Minibinder design against a Singulisphaera CopG-family protein

The target is a ribbon-helix-helix protein of the CopG family from Singulisphaera.

Target sequence: MGFPHEASLASGIAISGQATARIERNLGMTPEAGRFLADLASRSGHSEGDVIRLALGMFRTALDAKETGKHFGVASSPESLDIELVGF

Starting minibinder sequence: SKRIEFDPGMSLSERVKAAKELYSEALKIADKIGSEEAEKAAELIGALGFAFVFLGADDDDDDDDDLELIEELMEEADDDDFEEAKFLLVIHDS

All structures and binding effects here are inferred by computation, not observed.

The first candidate carries S1P and H92V. The binder's Ser1 rests on target Asp82, while His92, in its second strand, pairs with His71, touches Leu81 and hydrogen-bonds to the backbone of Pro78 and Ser80. Against the starting design, binding is predicted to be unchanged. Both new residues touch target Leu81, and Val92 keeps only the His71 pairing among the hydrogen bonds, suggesting the histidine's others are dispensable. Neither mutation is kept.

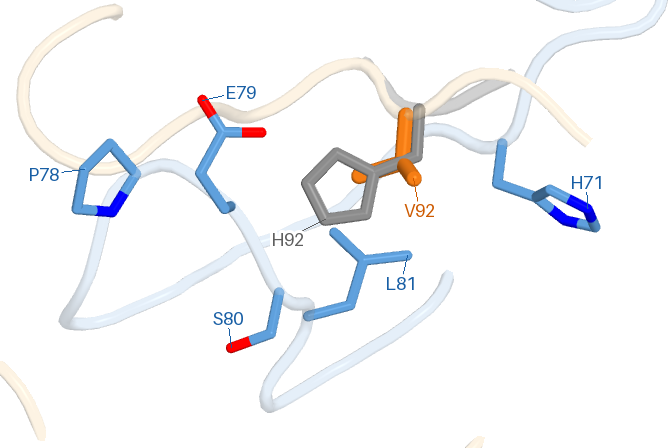
H92V near target His71, Pro78, Ser80 and Leu81, with the old side chain gray, the new one orange and target residues blue. In every panel, a dashed line is a polar contact in that particular model; the text follows the consensus of the predictions, so the two can differ.

Next come L12S and S94D. Leu12, in the binder's first helix, lies against target Thr30, and the terminal Ser94 grazes Gly69 and His71. Grafting these on leaves the modelled grip about the same. Ser12 nearly loses Thr30, while Asp94 hydrogen-bonds to target His71. The changes may offset each other or both matter little, and neither is retained.

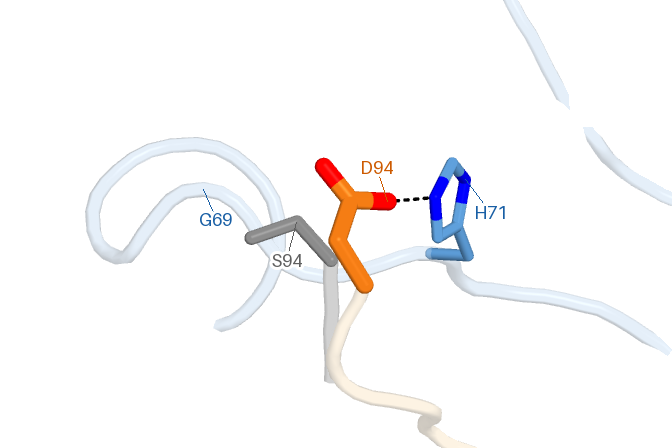
S94D beside target Gly69 and His71.

K2H and A51W alter the binder's first strand, where Lys2 pairs with target Asp82 and Glu84, and its second helix, where Ala51 meets Ala55 and Phe59. With both applied, predicted binding is maintained. His2 preserves the pairing, which needs only backbone atoms. Trp51 additionally reaches target Leu56, but its binder neighbours Phe50 and Phe52 lose contacts, perhaps cancelling any gain. The starting design stays.

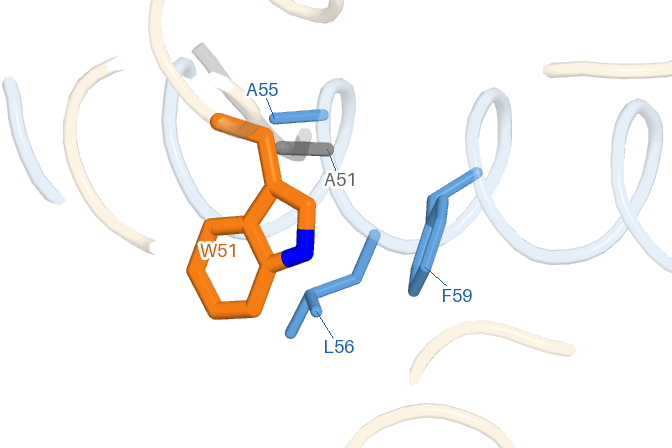
A51W among target Ala55, Leu56 and Phe59.

Another candidate combines L12E, at the leucine touching target Thr30, with V90K, at a second-strand valine that pairs with Gly73 and packs against Gly73 and Ala75. The pair is predicted to make a tighter binder. Glu12 hydrogen-bonds to both the side chain and backbone of Thr30, while Lys90 keeps the pairing and the Ala75 contact. A carboxylate plausibly suits this polar spot better than leucine, though neither mutation is tested alone. This becomes the working design.

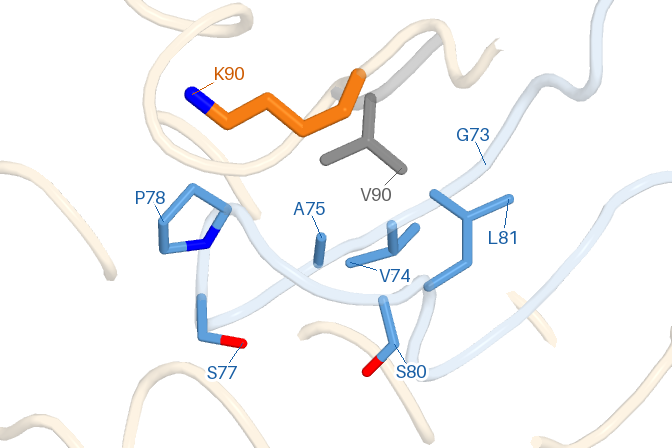
V90K near target Gly73, Val74 and Ala75.

L55A shortens a binder loop residue lying on target Leu56 and Phe59, and L69E puts a charge in the third helix, where leucine touches Arg22 and Ile23. Computed affinity stays at the working design's level. Ala55 retains only Phe59, and Glu69 forms a salt bridge with target Arg22. The charge pairing may compensate for lost nonpolar contact. Both mutations are set aside.

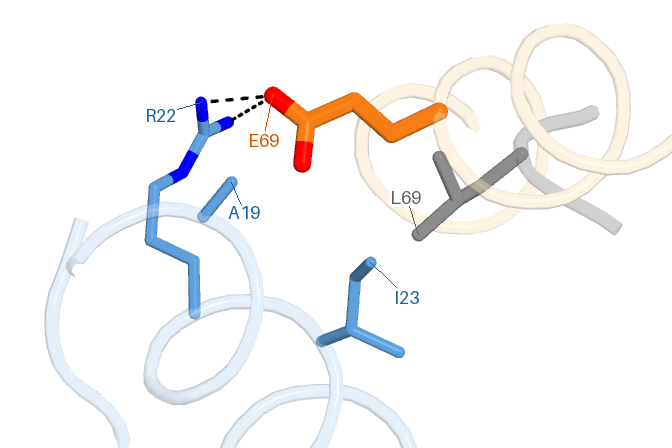
L69E beside target Ala19, Arg22 and Ile23.

The following candidate has R3H, where the binder's first strand touches target Val86, and F54D, where its second helix covers Leu27 and Met29. The prediction is an essentially unchanged binder. His3 still meets Val86, but Asp54 hardly reaches the target. Losing an aromatic ring on a nonpolar patch might be expected to cost something, and the contacts do not explain the tolerance. Neither is adopted.

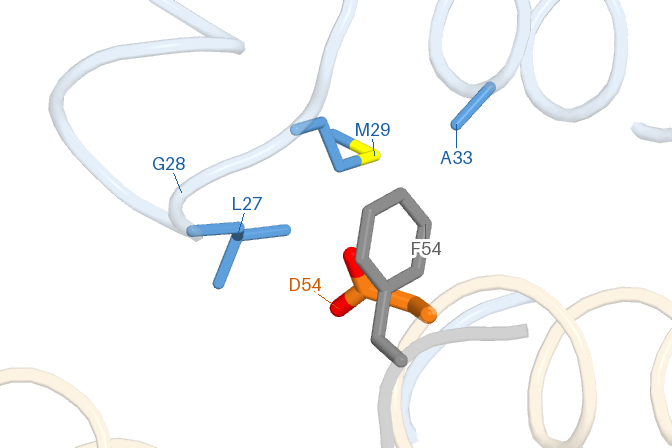
F54D near target Leu27, Gly28, Met29 and Ala33.

F6L and S13K change binder Phe6, whose backbone bonds to target Val86 and Phe88, and Ser13, which brushes Glu32. Adding them leaves the predicted grip as it was. Leu6 keeps the Val86 bond and touches Leu85 but lets go of Phe88, and Lys13 finds no lasting partner. The end of this strand pairing appears to have some slack. The working design stands.

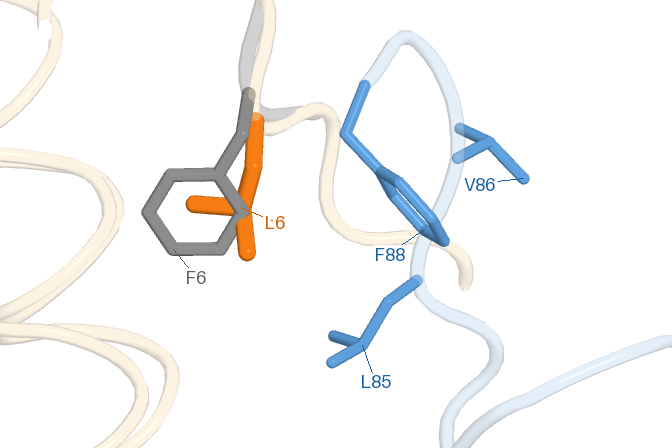
F6L alongside target Leu85, Val86 and Phe88.

F52L, L69S and F82L are tried together. The binder's Phe52 sits among target Phe59, Leu85 and Phe88, its Leu69 on Arg22 and Ile23, and its Phe82, in the fourth helix, on Gly57 and Met58. Predicted binding is reduced. Leu52 misses Leu85, Ser69 only skims Asn26, and Leu82 keeps the same partners. Shrinking all three side chains probably buries less nonpolar surface, but no single mutation can be blamed. The candidate is discarded.

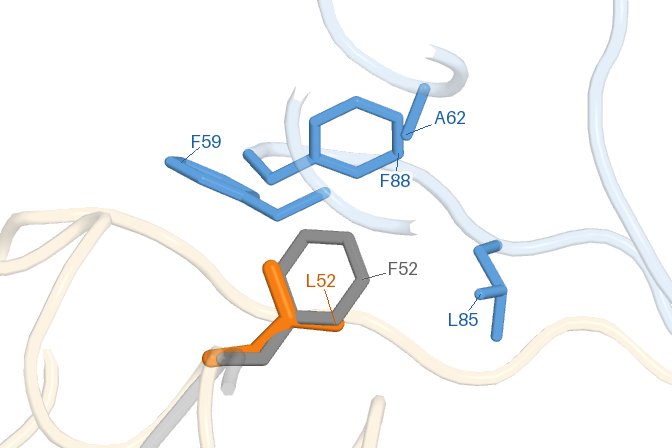
F52L among target Phe59, Ala62, Leu85 and Phe88.

K2R replaces the binder lysine paired with target Asp82 and Glu84, and I29L replaces a first-helix isoleucine resting on Asp82 and Ile83. The result is predicted to be neither tighter nor looser. Arg2 holds the same backbone bonds, and Leu29 trades target Ile83 for Ser76. These conservative swaps seem to rearrange contact without adding any, and they are not kept.

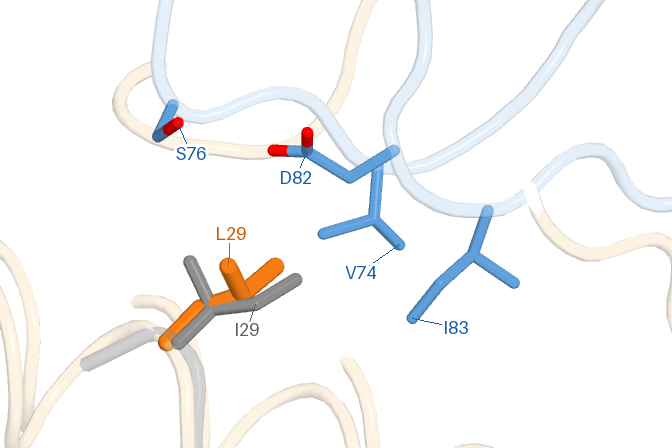
I29L near target Val74, Ser76, Asp82 and Ile83.

The next candidate brings V16L, F52M and D79E. In the binder, first-helix Val16 touches target Glu32 and Ala33, Phe52 contacts Phe59, Leu85 and Phe88, and fourth-helix Asp79 forms a salt bridge with Arg60. Relative to the working design, these raise computed affinity. Leu16 extends to target Phe36, Met52 keeps the phenylalanine's partners, and Glu79 gives up the salt bridge. Better nonpolar fit is a likely reason, since flexible methionine reaches Leu85 where leucine did not, but the credit cannot be divided. All three enter the working design.

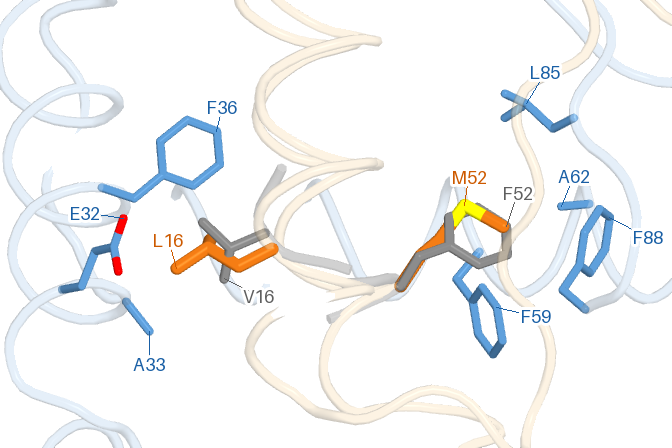
V16L and F52M with target Glu32, Ala33, Phe36, Phe59, Leu85 and Phe88.

F6M acts on the binder residue bonded to the backbone of target Val86 and Phe88. It comes with M74F, at a third-helix methionine that lies against Leu56, Phe59 and Arg60 and has a backbone hydrogen bond with Arg60. The pair is predicted to give a poorer binder. Met6 loses the Phe88 bond, and Phe74 loses Phe59 and the Arg60 bond. Because the F6L candidate tolerated the same Phe88 loss, suspicion leans toward the rigid ring at position 74, without proof. Both are rejected.

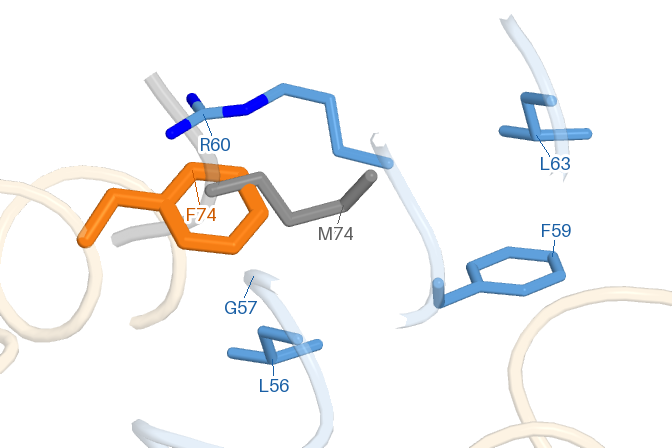
M74F beside target Leu56, Phe59 and Arg60.

E5V, E43L and A57N change binder Glu5, which touches target Val86, second-helix Glu43, which touches Ser44, and Ala57, a loop residue with no stable contact. Grafted onto the working design, they leave the modelled grip unchanged. Val5 stays on Val86, Leu43 adds target Arg43, and Asn57 just brushes Phe88. The added contacts are probably too marginal to count, and the candidate is not kept.

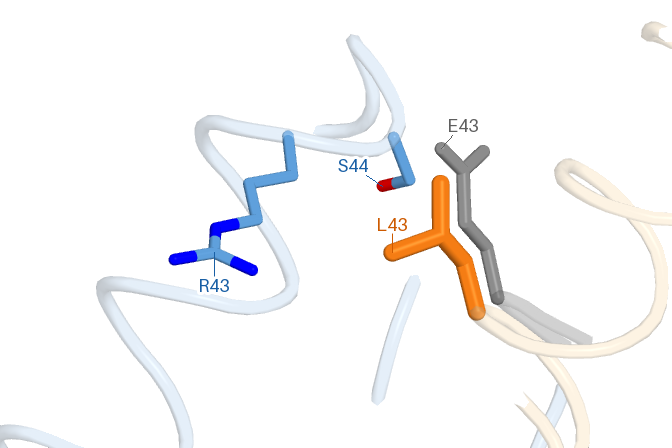
E43L next to target Arg43 and Ser44.

E43L and A57N are then tried without E5V, again replacing the glutamate on target Ser44 and the uninvolved loop alanine. Binding is predicted to hold steady. Leu43 again meets target Arg43 and Ser44, while Asn57 makes no persistent contact. The matching outcomes suggest that E5V has little effect of its own. The working design remains.

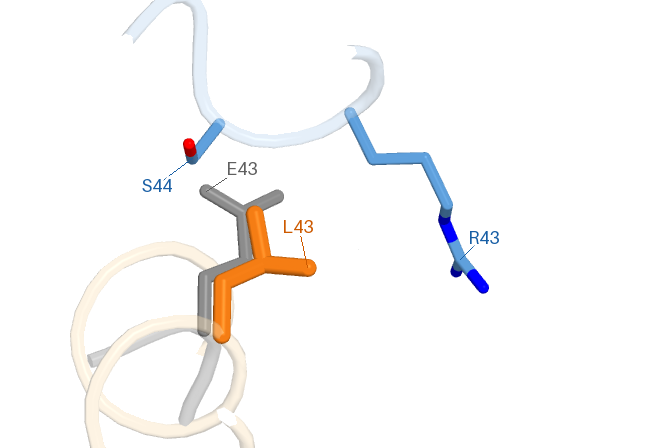
E43L with target Arg43 and Ser44, in the candidate lacking E5V.

L89M alters a second-strand binder residue packed against target Met58 and Phe72, and S94G alters the terminal serine, which here has a backbone hydrogen bond with His71. The binder likely ends up neither tighter nor looser. Met89 covers the same nonpolar partners, while Gly94 loses the bond, which appears to contribute little. Neither is carried forward.

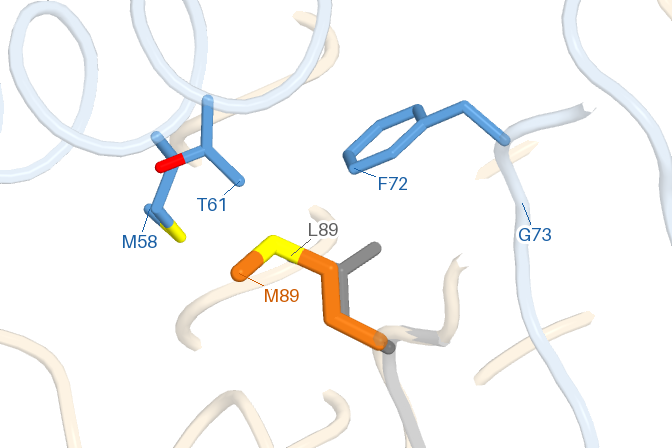
L89M near target Met58, Thr61, Phe72 and Gly73.

S1P returns with L44Q and D65E. The binder's Ser1 touches target Asp82, second-helix Leu44 touches Met58, and third-helix Asp65 has a backbone hydrogen bond with Arg22. Computed affinity remains at baseline. Pro1 shifts to Leu81, Gln44 still lies on Met58, and Glu65 drifts almost clear of Arg22. Glutamine may be long enough to stand in for leucine here. These mutations are dropped.

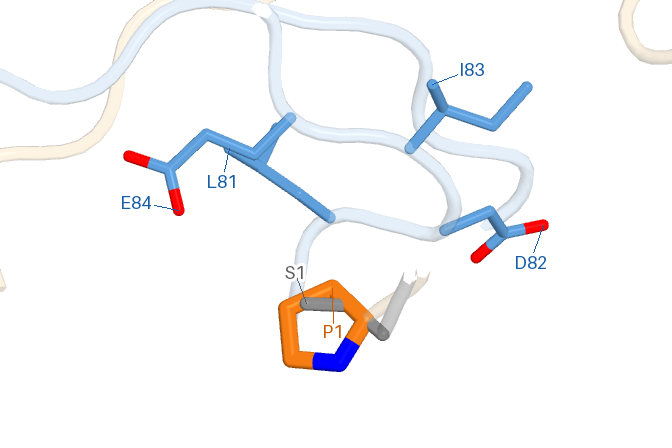
S1P near target Leu81, Asp82, Ile83 and Glu84.

E5A and L55K replace binder Glu5, on target Val86, and Leu55, on Leu56 and Phe59. Against the working design, predicted binding is about equal. Ala5 scarcely reaches Val86, and Lys55 keeps only Phe59, as alanine did earlier. Neither original side chain seems essential, and neither mutation is retained.

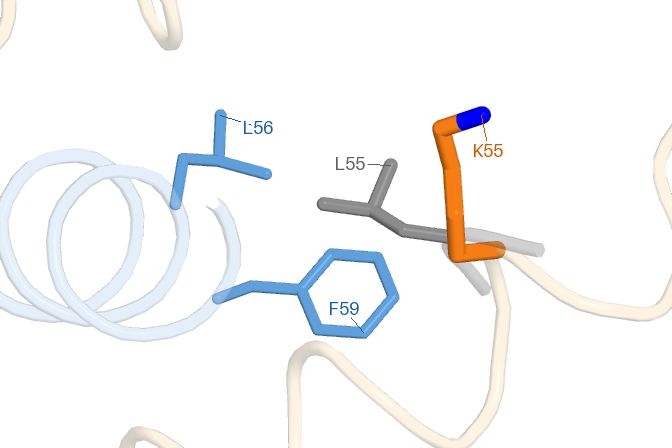
L55K beside target Leu56 and Phe59.

The best design overall carries L12E, V16L, F52M, D79E and V90K. It is predicted to bind better than the starting design, with a confidently modelled interface.

Final sequence: SKRIEFDPGMSESERLKAAKELYSEALKIADKIGSEEAEKAAELIGALGFAMVFLGADDDDDDDDDLELIEELMEEADEDDFEEAKFLLKIHDS

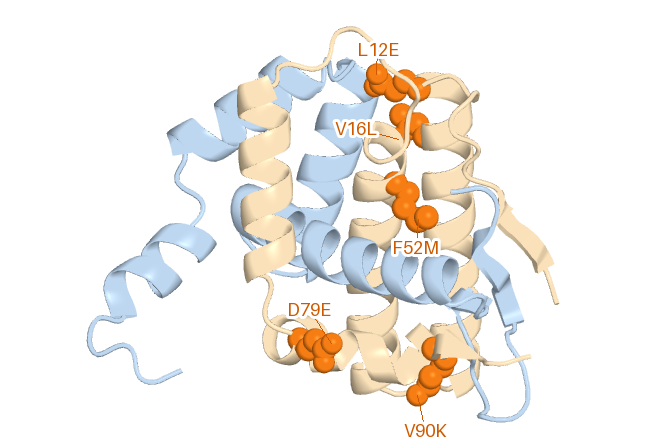
The final complex, with the target pale blue, the binder pale orange and side chains that differ from the start as orange spheres.

The predictions favor a binder that pairs with the target's strands and covers the nonpolar faces of its helices. Binder residues 2 to 6 run along target Asp82 to Phe88, and residues 88 to 92 along His71 to Ala75. This pairing uses the backbone, and positions 2, 3, 5, 90 and 92 accept varied side chains.

For packing, the favored combination has leucine at binder position 16 reaching target Phe36, methionine at 52 among Phe59, Leu85 and Phe88, and methionine at 74 against Leu56 and Phe59. Binder Tyr23, Leu48, Phe50 and Ile91 add further packing but were never varied. Position 89 takes leucine or methionine, and glutamate at 12 suits target Thr30, although its benefit is seen only together with Lys90.

The predictions argue against shrinking binder positions 52, 69 and 82 together, and against combining M74F with F6M. Extra bulk at 51 and new polar contacts at 69 or 94 bring no clear predicted gain in the combinations tried.